Student: What is the target, and where does the binder sit on it?

Tutor: It is methylated-DNA--[protein]-cysteine S-methyltransferase, a DNA repair protein from Rhizobium hidalgonense. The site combines strands and loops near the start of the chain with a helical stretch near its end.

Student: Here is the target sequence: MITPLSQFSSLNTRCYASVLPSSLGQLWIRHNLQCIFQLQYHLDAACDLSLALIDLPHSWQDALQRYFAGEYAQLSQLPIMLDQGTPFQQQVWLALPTIPAGTTWSYLQLAQHIDRPKAVRAVGQALKRNPLAIILPCHRIIQQSGNLGGYAGQTDIGTTRKQFLLQHEGVILN

And here is the starting design, a 73-residue minibinder: MSNKELAAILASDSALKALNEPVKRYNSKDDSERVRFLLKKSKEWVRFSIEILEKAGEKEEAEKYKEALEEAQ

The predicted pose of the binder on its target:
């Protein structure tokens, strides 16, 4: 369950960055030791270069490592918080965890799920800006045709990462 | 394509870039501690990538990165 900001009555306001290796590349993670705000592929996107660099808390590192070992449920226990995005974008992102590992939806199905069936193109744009790759599983959204579409704003590398994630979760592609 | 093969493609794409990236992103003495930390993490990623490549049977590519890792010492 995604934890709302109101449950953190004494939030640490200082943010840190952590870097963790994975089968998908280095992961860059912005957090405040209480919540994760951002997970992205380090070399693919701009990072806030002013943040203090620390190792990721062990329990959070363990949850990510278990995901790559095939234990998908641990990710839902990570404390996340959305500190960016429009209300529409956040609505799209918060709907993603309802899609189980091993399942895919089309962009239209996601738009319908959030009661915005005419907003399919805007849903696609919101997914490109997902601040929490893997944890908010935008990789589970593919085209109605079965084609993967984009991932993390990238073409070839993004498609490779998306294919890896789907196959890792047991989706049969092609 | 298997996930071993996909991981090998990702490792080949990014491992050498990761060794060079901290220097390119940080360009002052005030950044030297950050450069050291990120270079350490890049070396860890390259070692991780070598294992990925060897498991996928990409021995020549793995040797290339082993040589690059030695040069970065």
């Amino acid at each position: 369950m995604i934890t709302p900001l109101s449950q953190f009555s004494s939030l640490n306001t200082r943010c840190y960055a952590s870097v963790l290796p994975s089968s998908l590349g280095q992961l860059w993670i912005r957090h405040n030791l209480q919540c994760i705000f951002q997970l992205q592929y380090h070399l693919d996107a701009a990072c806030d270069l002013s943040l203090a660099l620390i190792d990721l808390p062990h329990s959070w590192q363990d949850a990510l490592q278990r995901y790559f070992a095939g234990e998908y449920a641990q990710l839902s226990q990570l404390p996340i918080m959305l500190d960016q995005g429009t209300p529409f974008q956040q609505q799209v992102w918060l709907a993603l965890p309802t899609i189980p590992a091993g399942t895919t939806w089309s962009y239209l199905q996601l738009a319908q799920h959030i009661d915005r069936p005419k907003a399919v193109r805007a849903v696609g744009q919101a997914l490109k800006r997902n601040p929490l790759a893997i944890i908010l599983p935008c990789h589970r959204i593919i085209q109605q045709s079965g084609n993967l579409g984009g991932y993390a704003g990238q073409t070839d590398i993004g498609t490779t990462r998306k294919q890896f994630l789907l196959q890792h979760e047991g989706v049969i592609l092609n | 394509m298997s996930n071993k093969e996909l991981a090998a493609i990702l490792a080949s794409d990014s491992a050498l870039k990761a060794l060079n990236e901290p220097v390119k992103r940080y360009n002052s003495k005030d950044d030297s501690e950050r450069v050291r930390f990120l270079l350490k993490k890049s070396k860890e990623w390259v070692r991780f990538s070598i294992e990925i490549l060897e498991k996928a049977g990409e021995k020549e590519e793995a040797e290339k990165y082993k040589e690059a890792l030695e040069e970065a010492q």

How do they meet?

Tutor: The binder's first helix lies against target I157, T160, R161, Q163, F164 and Q167, also reaching L24 and L49. Its second helix crosses the target segments from V19 to Q26 and from L49 to D55. All structures and effects on binding here are computed rather than measured, reflecting how a prediction rates the interface. Each variant is made from the template, the best design so far.

Student: What does R47E do?

Tutor: It is probably inferior by the score, so the template stays. Binder position 47, in the second helix, goes from positive to negative, but neither side chain keeps a hold on the target. The contacts don't explain the result.

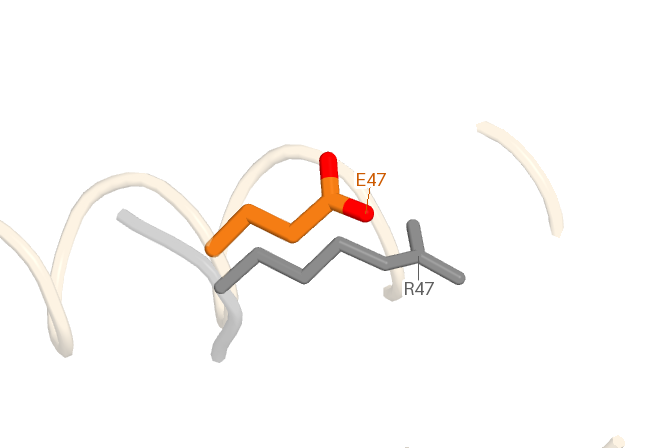
R47E, with no target residue near enough to draw; close-ups show old side chains in gray, new ones in orange and target residues in blue. In every panel, a dashed line is a polar contact in that particular model; only those that persist from model to model count as bonds in the text.

Student: What about D13E, K17F and R25Y together?

Tutor: The modelled interaction gets far weaker. All lie in the first helix. D13 rests against target I157, which E13 only grazes. F17 reaches target H42, where K17 has no stable partner, and Y25 keeps the arginine's contact with target L49. Elsewhere, binder R34 loses its hydrogen bond to the backbone of target S50. Trading positive charges for bulky rings may be costly, but no mutation is isolated.

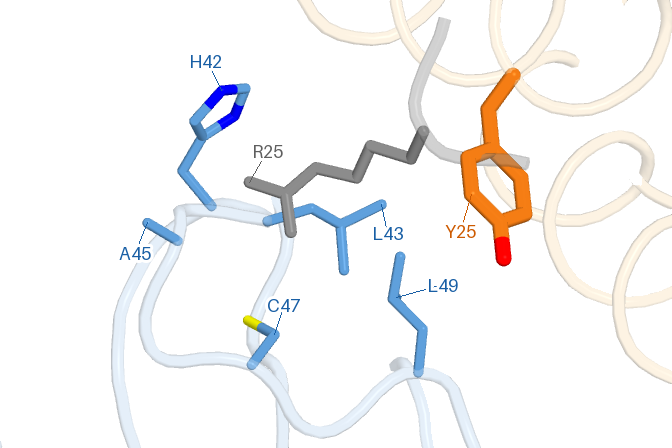
R25Y beside target H42, L43, A45, C47 and L49.

Student: And L6V, S14G and A18V?

Tutor: That set is predicted to be very damaging. In the first helix, L6 lies against target T160, Q163 and F164, and the shorter valine loses Q163. G14 just brushes target L43, while V18, like the alanine, skims target Q26. Glycine and valine both favor helices less than the residues they replace, so a less stable helix may add to the lost packing.

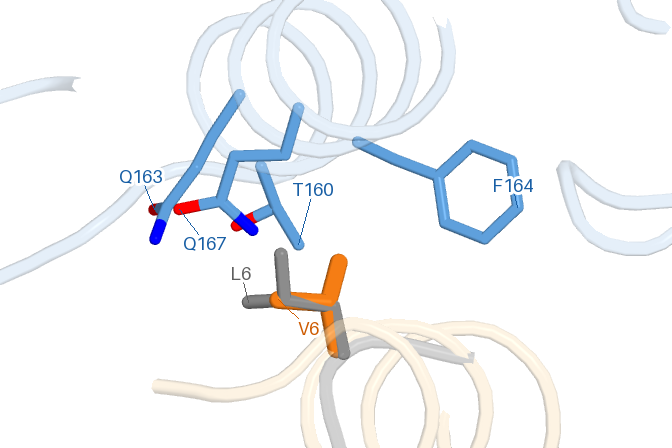
L6V with target T160, Q163, F164 and Q167.

Student: How does W45Y fare?

Tutor: It is superior by the score and becomes the template. The tryptophan, in the second helix, covers target G25 and Q26. Tyrosine keeps those and also meets target P21, while binder R25 loses touch with target L49. Glycine leaves the backbone open to a flat ring, and proline often pairs with aromatics, so the smaller ring may simply fit this patch better.

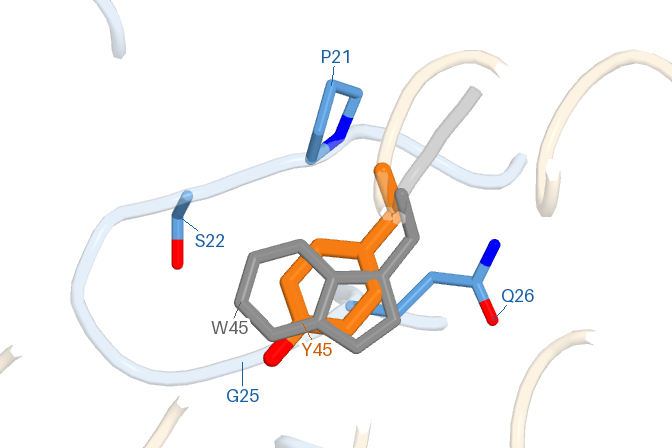
W45Y with target P21, S22, G25 and Q26.

Student: What happens with S14D, Y45W and E71R?

Tutor: The variant is far inferior by the score. D14, in the first helix, gains contact with target L43 and a salt bridge to target R161, both absent with serine. Position 71, in the third helix, stays off the target. Restoring tryptophan undoes the earlier gain and plausibly contributes, although here it touches target P21, G25 and Q26 just as tyrosine does. The contacts alone don't account for the drop.

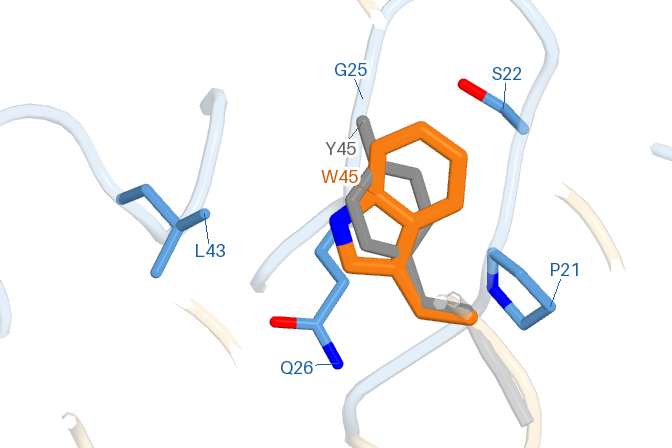
Y45W among target P21, S22, G25, Q26 and L43.

Student: What about D13E, Y26L and K55R?

Tutor: They are predicted to be advantageous, and all join Y45 in the template. In the first helix, E13 loosens the contact with target I157, and L26 gives up the tyrosine's contact with target L49. Position 55, in the second helix, has no steady partner either way. Binder L38 gains target H42, while binder R25 loses target L43 and binder R34 loses its bond to the target S50 backbone. The binder may settle a little differently, but the contacts offer no clear explanation, and no single mutation earns the credit.

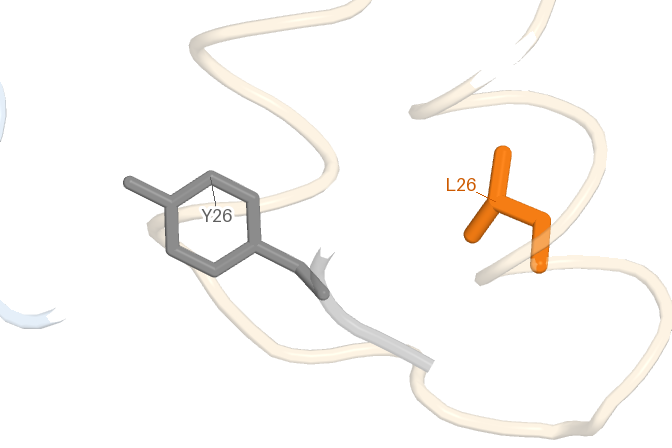
Y26L, with the old binder laid onto the new pose and no target residue near enough to draw.

Student: How do N3D, I9L and R34E do?

Tutor: They are predicted to be very harmful, and the binder cannot be placed reliably. In the template, N3 in the first helix hydrogen-bonds to target Q167 and the F164 backbone, while I9 only grazes target T160. R34, in the second helix, bonds to the backbone of target L49 and leans on L53. Acidic side chains cannot normally donate hydrogen bonds to backbone carbonyls, which may matter at both 3 and 34.

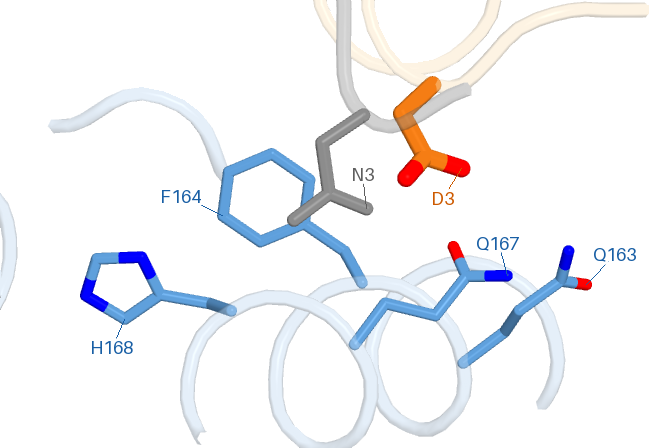
N3D near target Q163, F164, Q167 and H168.

Student: And S14K, F37Y and Y45M?

Tutor: The modelled interaction becomes much weaker. Where S14 lightly touches target G25 and L43, K14 brings a positive charge close to target R161. In the second helix, F37 lies against target L53, I54 and D55; Y37 trades D55 for V19 and hydrogen-bonds to the V19 and I54 backbones. M45 keeps the tyrosine's partners but has no ring. Charge repulsion or the missing ring could outweigh the new bonds.

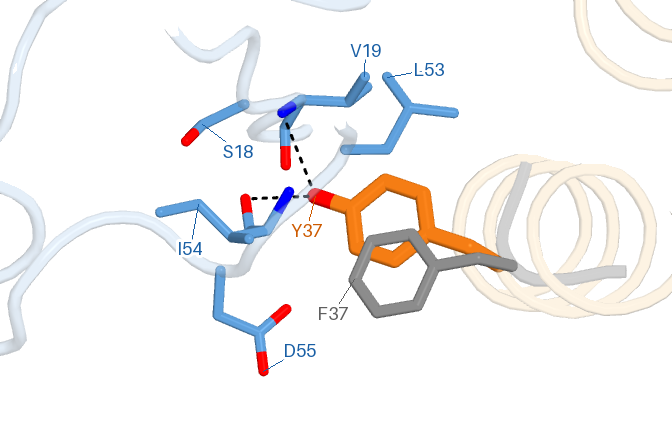
F37Y with target S18, V19, L53, I54 and D55.

Student: What comes of R34Y, S42Q and Y45S?

Tutor: By the score, this variant is far inferior. All sit in the second helix. Y34 still meets target L53 but lacks the arginine's bond to the L49 backbone. Q42 turns a faint contact with target Q26 into a hydrogen bond. S45 leaves target P21 and G25 and hardly reaches Q26, and binder K41 loses target V19. Uncovering that patch is one likely cost.

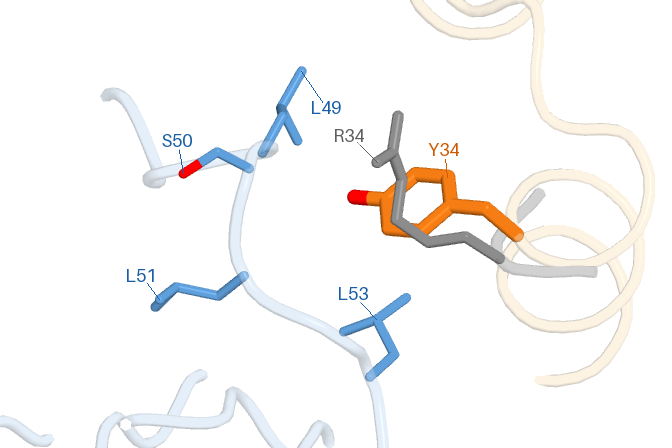
R34Y beside target L49, S50, L51 and L53.

Student: What about N3Q, F37I and K41F?

Tutor: Together they are predicted to be highly damaging. Q3 preserves the asparagine's hydrogen bonds. I37 keeps target L53 but loses I54 and D55. K41, in the second helix, lies along target V19, makes a backbone hydrogen bond with Q26 and forms a salt bridge to D55; phenylalanine adds L53 but cannot pair with the charge. Binder R34 and L38 also slip off target L53, so the second-helix mutations look the likelier cause.

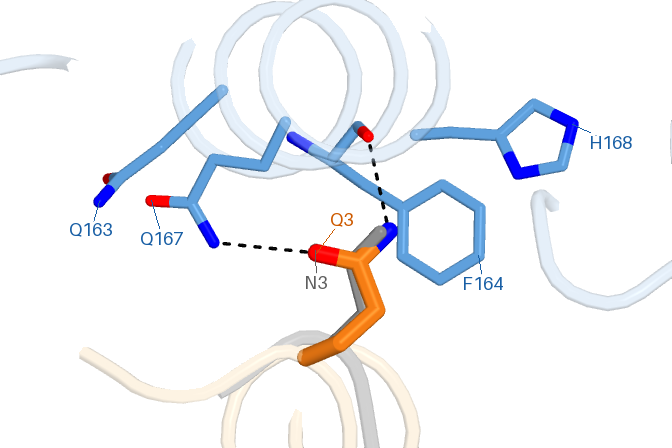
N3Q with target Q163, F164, Q167 and H168.

Student: And K41M by itself?

Tutor: The modelled interaction gets far weaker. Methionine keeps the backbone hydrogen bond with target Q26 but loses both the V19 contact and the D55 salt bridge. Binder R34 also shifts from target L53 toward S50. Methionine is roughly lysine's size without its charge, which suggests that the charge matters here.

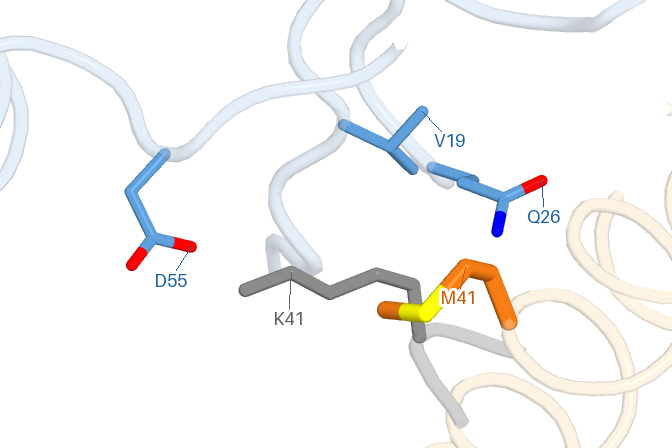
K41M with target V19, Q26 and D55.

Student: What does L10R do?

Tutor: It is predicted to be very harmful, leaving no trustworthy binding arrangement. L10, in the first helix, nestles among target L24, I157, T160 and R161. Arginine would push a long, charged side chain into a largely nonpolar spot beside another arginine, which probably suits neither its shape nor its charge.

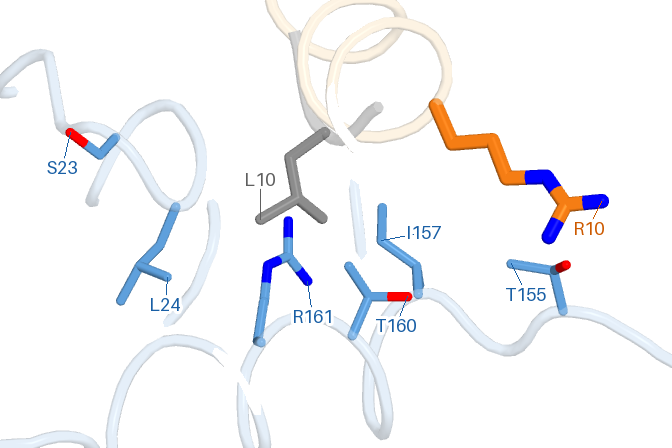
L10R laid onto the earlier design's pose, with target S23, L24, T155, I157, T160 and R161.

Student: How about N3D, V23I and R34E?

Tutor: This variant is far inferior by the score, and its placement is uncertain. V23, in the first helix, has no lasting target contact to lose. N3D and R34E have now fared badly with different companions, which points toward that pair and the hydrogen bond donors it removes, without separating one from the other.

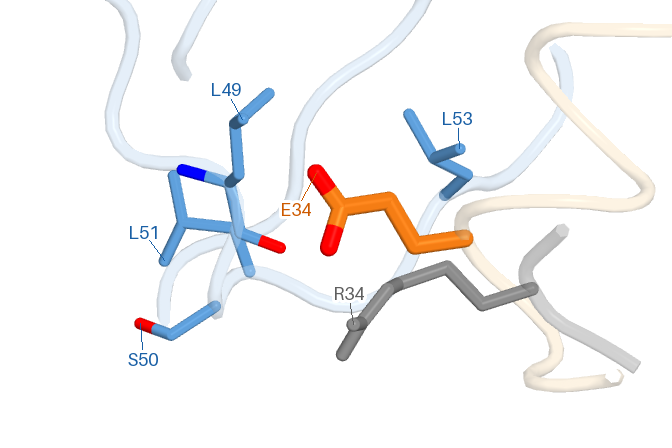
R34E laid onto the earlier design's pose, with target L49, S50, L51 and L53.

Student: What happens with A7V, E13L and Y45F?

Tutor: They are predicted to be severely damaging, with no dependable pose from which to read new contacts. In the template's first helix, A7 skims target S23 and F164, and E13 skims target I157. The mutations add bulk at 7, remove a charge at 13 and strip the hydroxyl from the ring over target P21, G25 and Q26. Any of these could contribute.

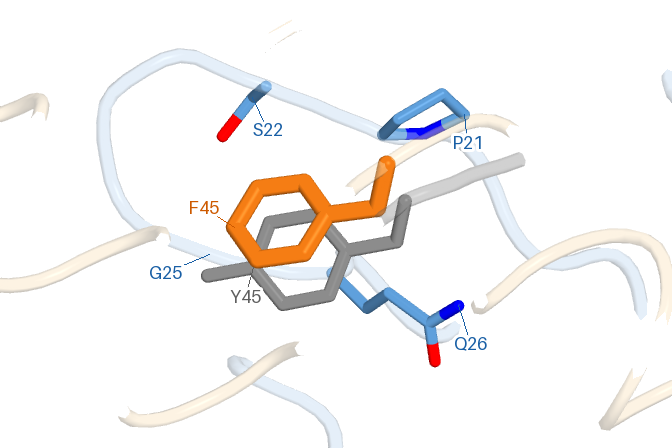
Y45F near target P21, S22, G25 and Q26.

Student: And L10Y, K41L and F48T?

Tutor: The modelled interaction is much weaker, and the binder's position is unresolved. Tyrosine may crowd the space L10 fills beside target L24 and I157. Leucine at 41 cannot form the salt bridge to target D55. Threonine removes the second-helix ring that F48 lays against target P21 and S22. Their separate effects are unknown.

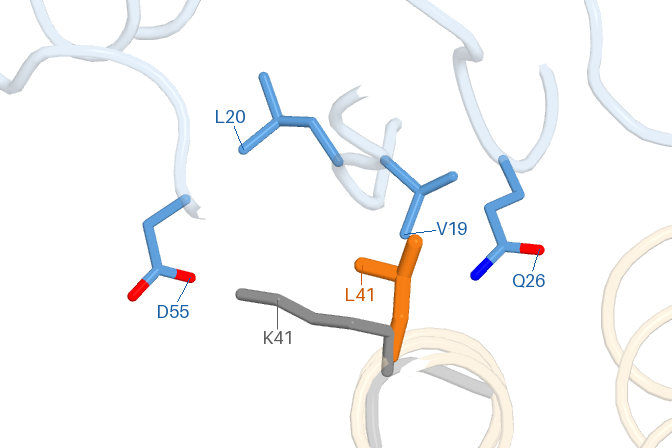
K41L laid onto the earlier design's pose, with target V19, L20, Q26 and D55.

Student: What does A7V do alone?

Tutor: It is inferior by the score. Valine presses against target S23 and F164, which alanine only brushes. Binder F48 also gains target S23, and binder R34 bonds to the target L51 backbone. Despite the added contact, the branched side chain may crowd a close approach or suit the helix less. The drop is smaller than with E13L and Y45F included, suggesting that at least one of those adds harm.

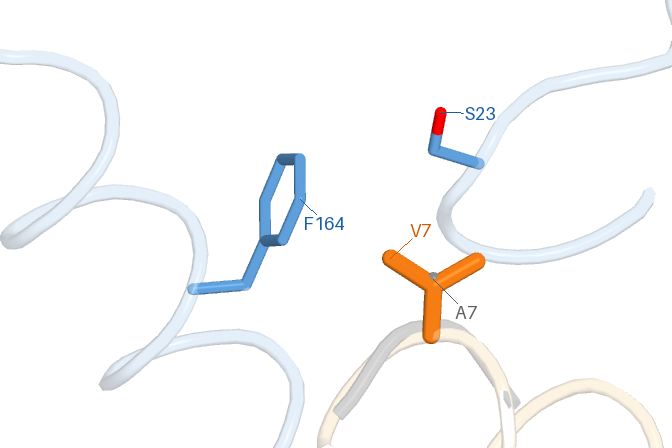
A7V with target S23 and F164.

Student: What about N3Y, R34F and F37K?

Tutor: They are predicted to be very harmful, and no reliable complex emerges. Rings replace the side chains that hydrogen-bond to target Q167 and the backbones of F164 and L49. Lysine puts a charge where F37 meets the nonpolar target L53 and I54. Each is a plausible mismatch, but none is isolated.

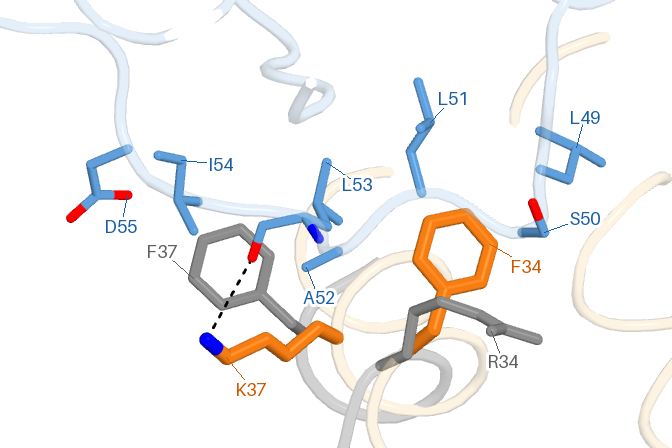
R34F and F37K with the target stretch from L49 to D55.

Student: Which design is best overall?

Tutor: The template carrying D13E, Y26L, W45Y and K55R. It is far superior to the start by the score, and its interface is predicted with confidence. Its sequence is: MSNKELAAILASESALKALNEPVKRLNSKDDSERVRFLLKKSKEYVRFSIEILERAGEKEEAEKYKEALEEAQ

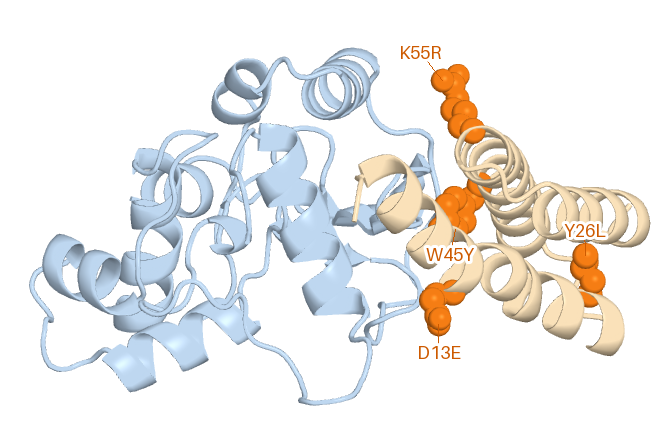
The final complex, with the target pale blue, the binder pale orange and side chains that differ from the start as orange spheres.

Student: So what does this target want from a binder?

Tutor: On the first helix, the predictions favor a hydrogen-bonding amide at 3 for target F164 and Q167, leucines at 6 and 10 against the target's helical patch, and a small alanine at 7.

On the second, they favor arginine at 34 for the target L49 backbone, nonpolar F37 and L38 around target L53, and lysine at 41 facing target D55. Y45 covers target P21, G25 and Q26, with binder E44 and F48 also meeting P21. Single mutations support the choices at 7, 10, 41 and 45; the others rest on combined mutations or contacts alone.

The predictions argue against a positive charge at 10, added bulk at 7, losing the charge at 41 and, less directly, acids at both 3 and 34. Extra contacts alone are a poor guide, since several variants gain hydrogen bonds or salt bridges while the modelled interaction weakens.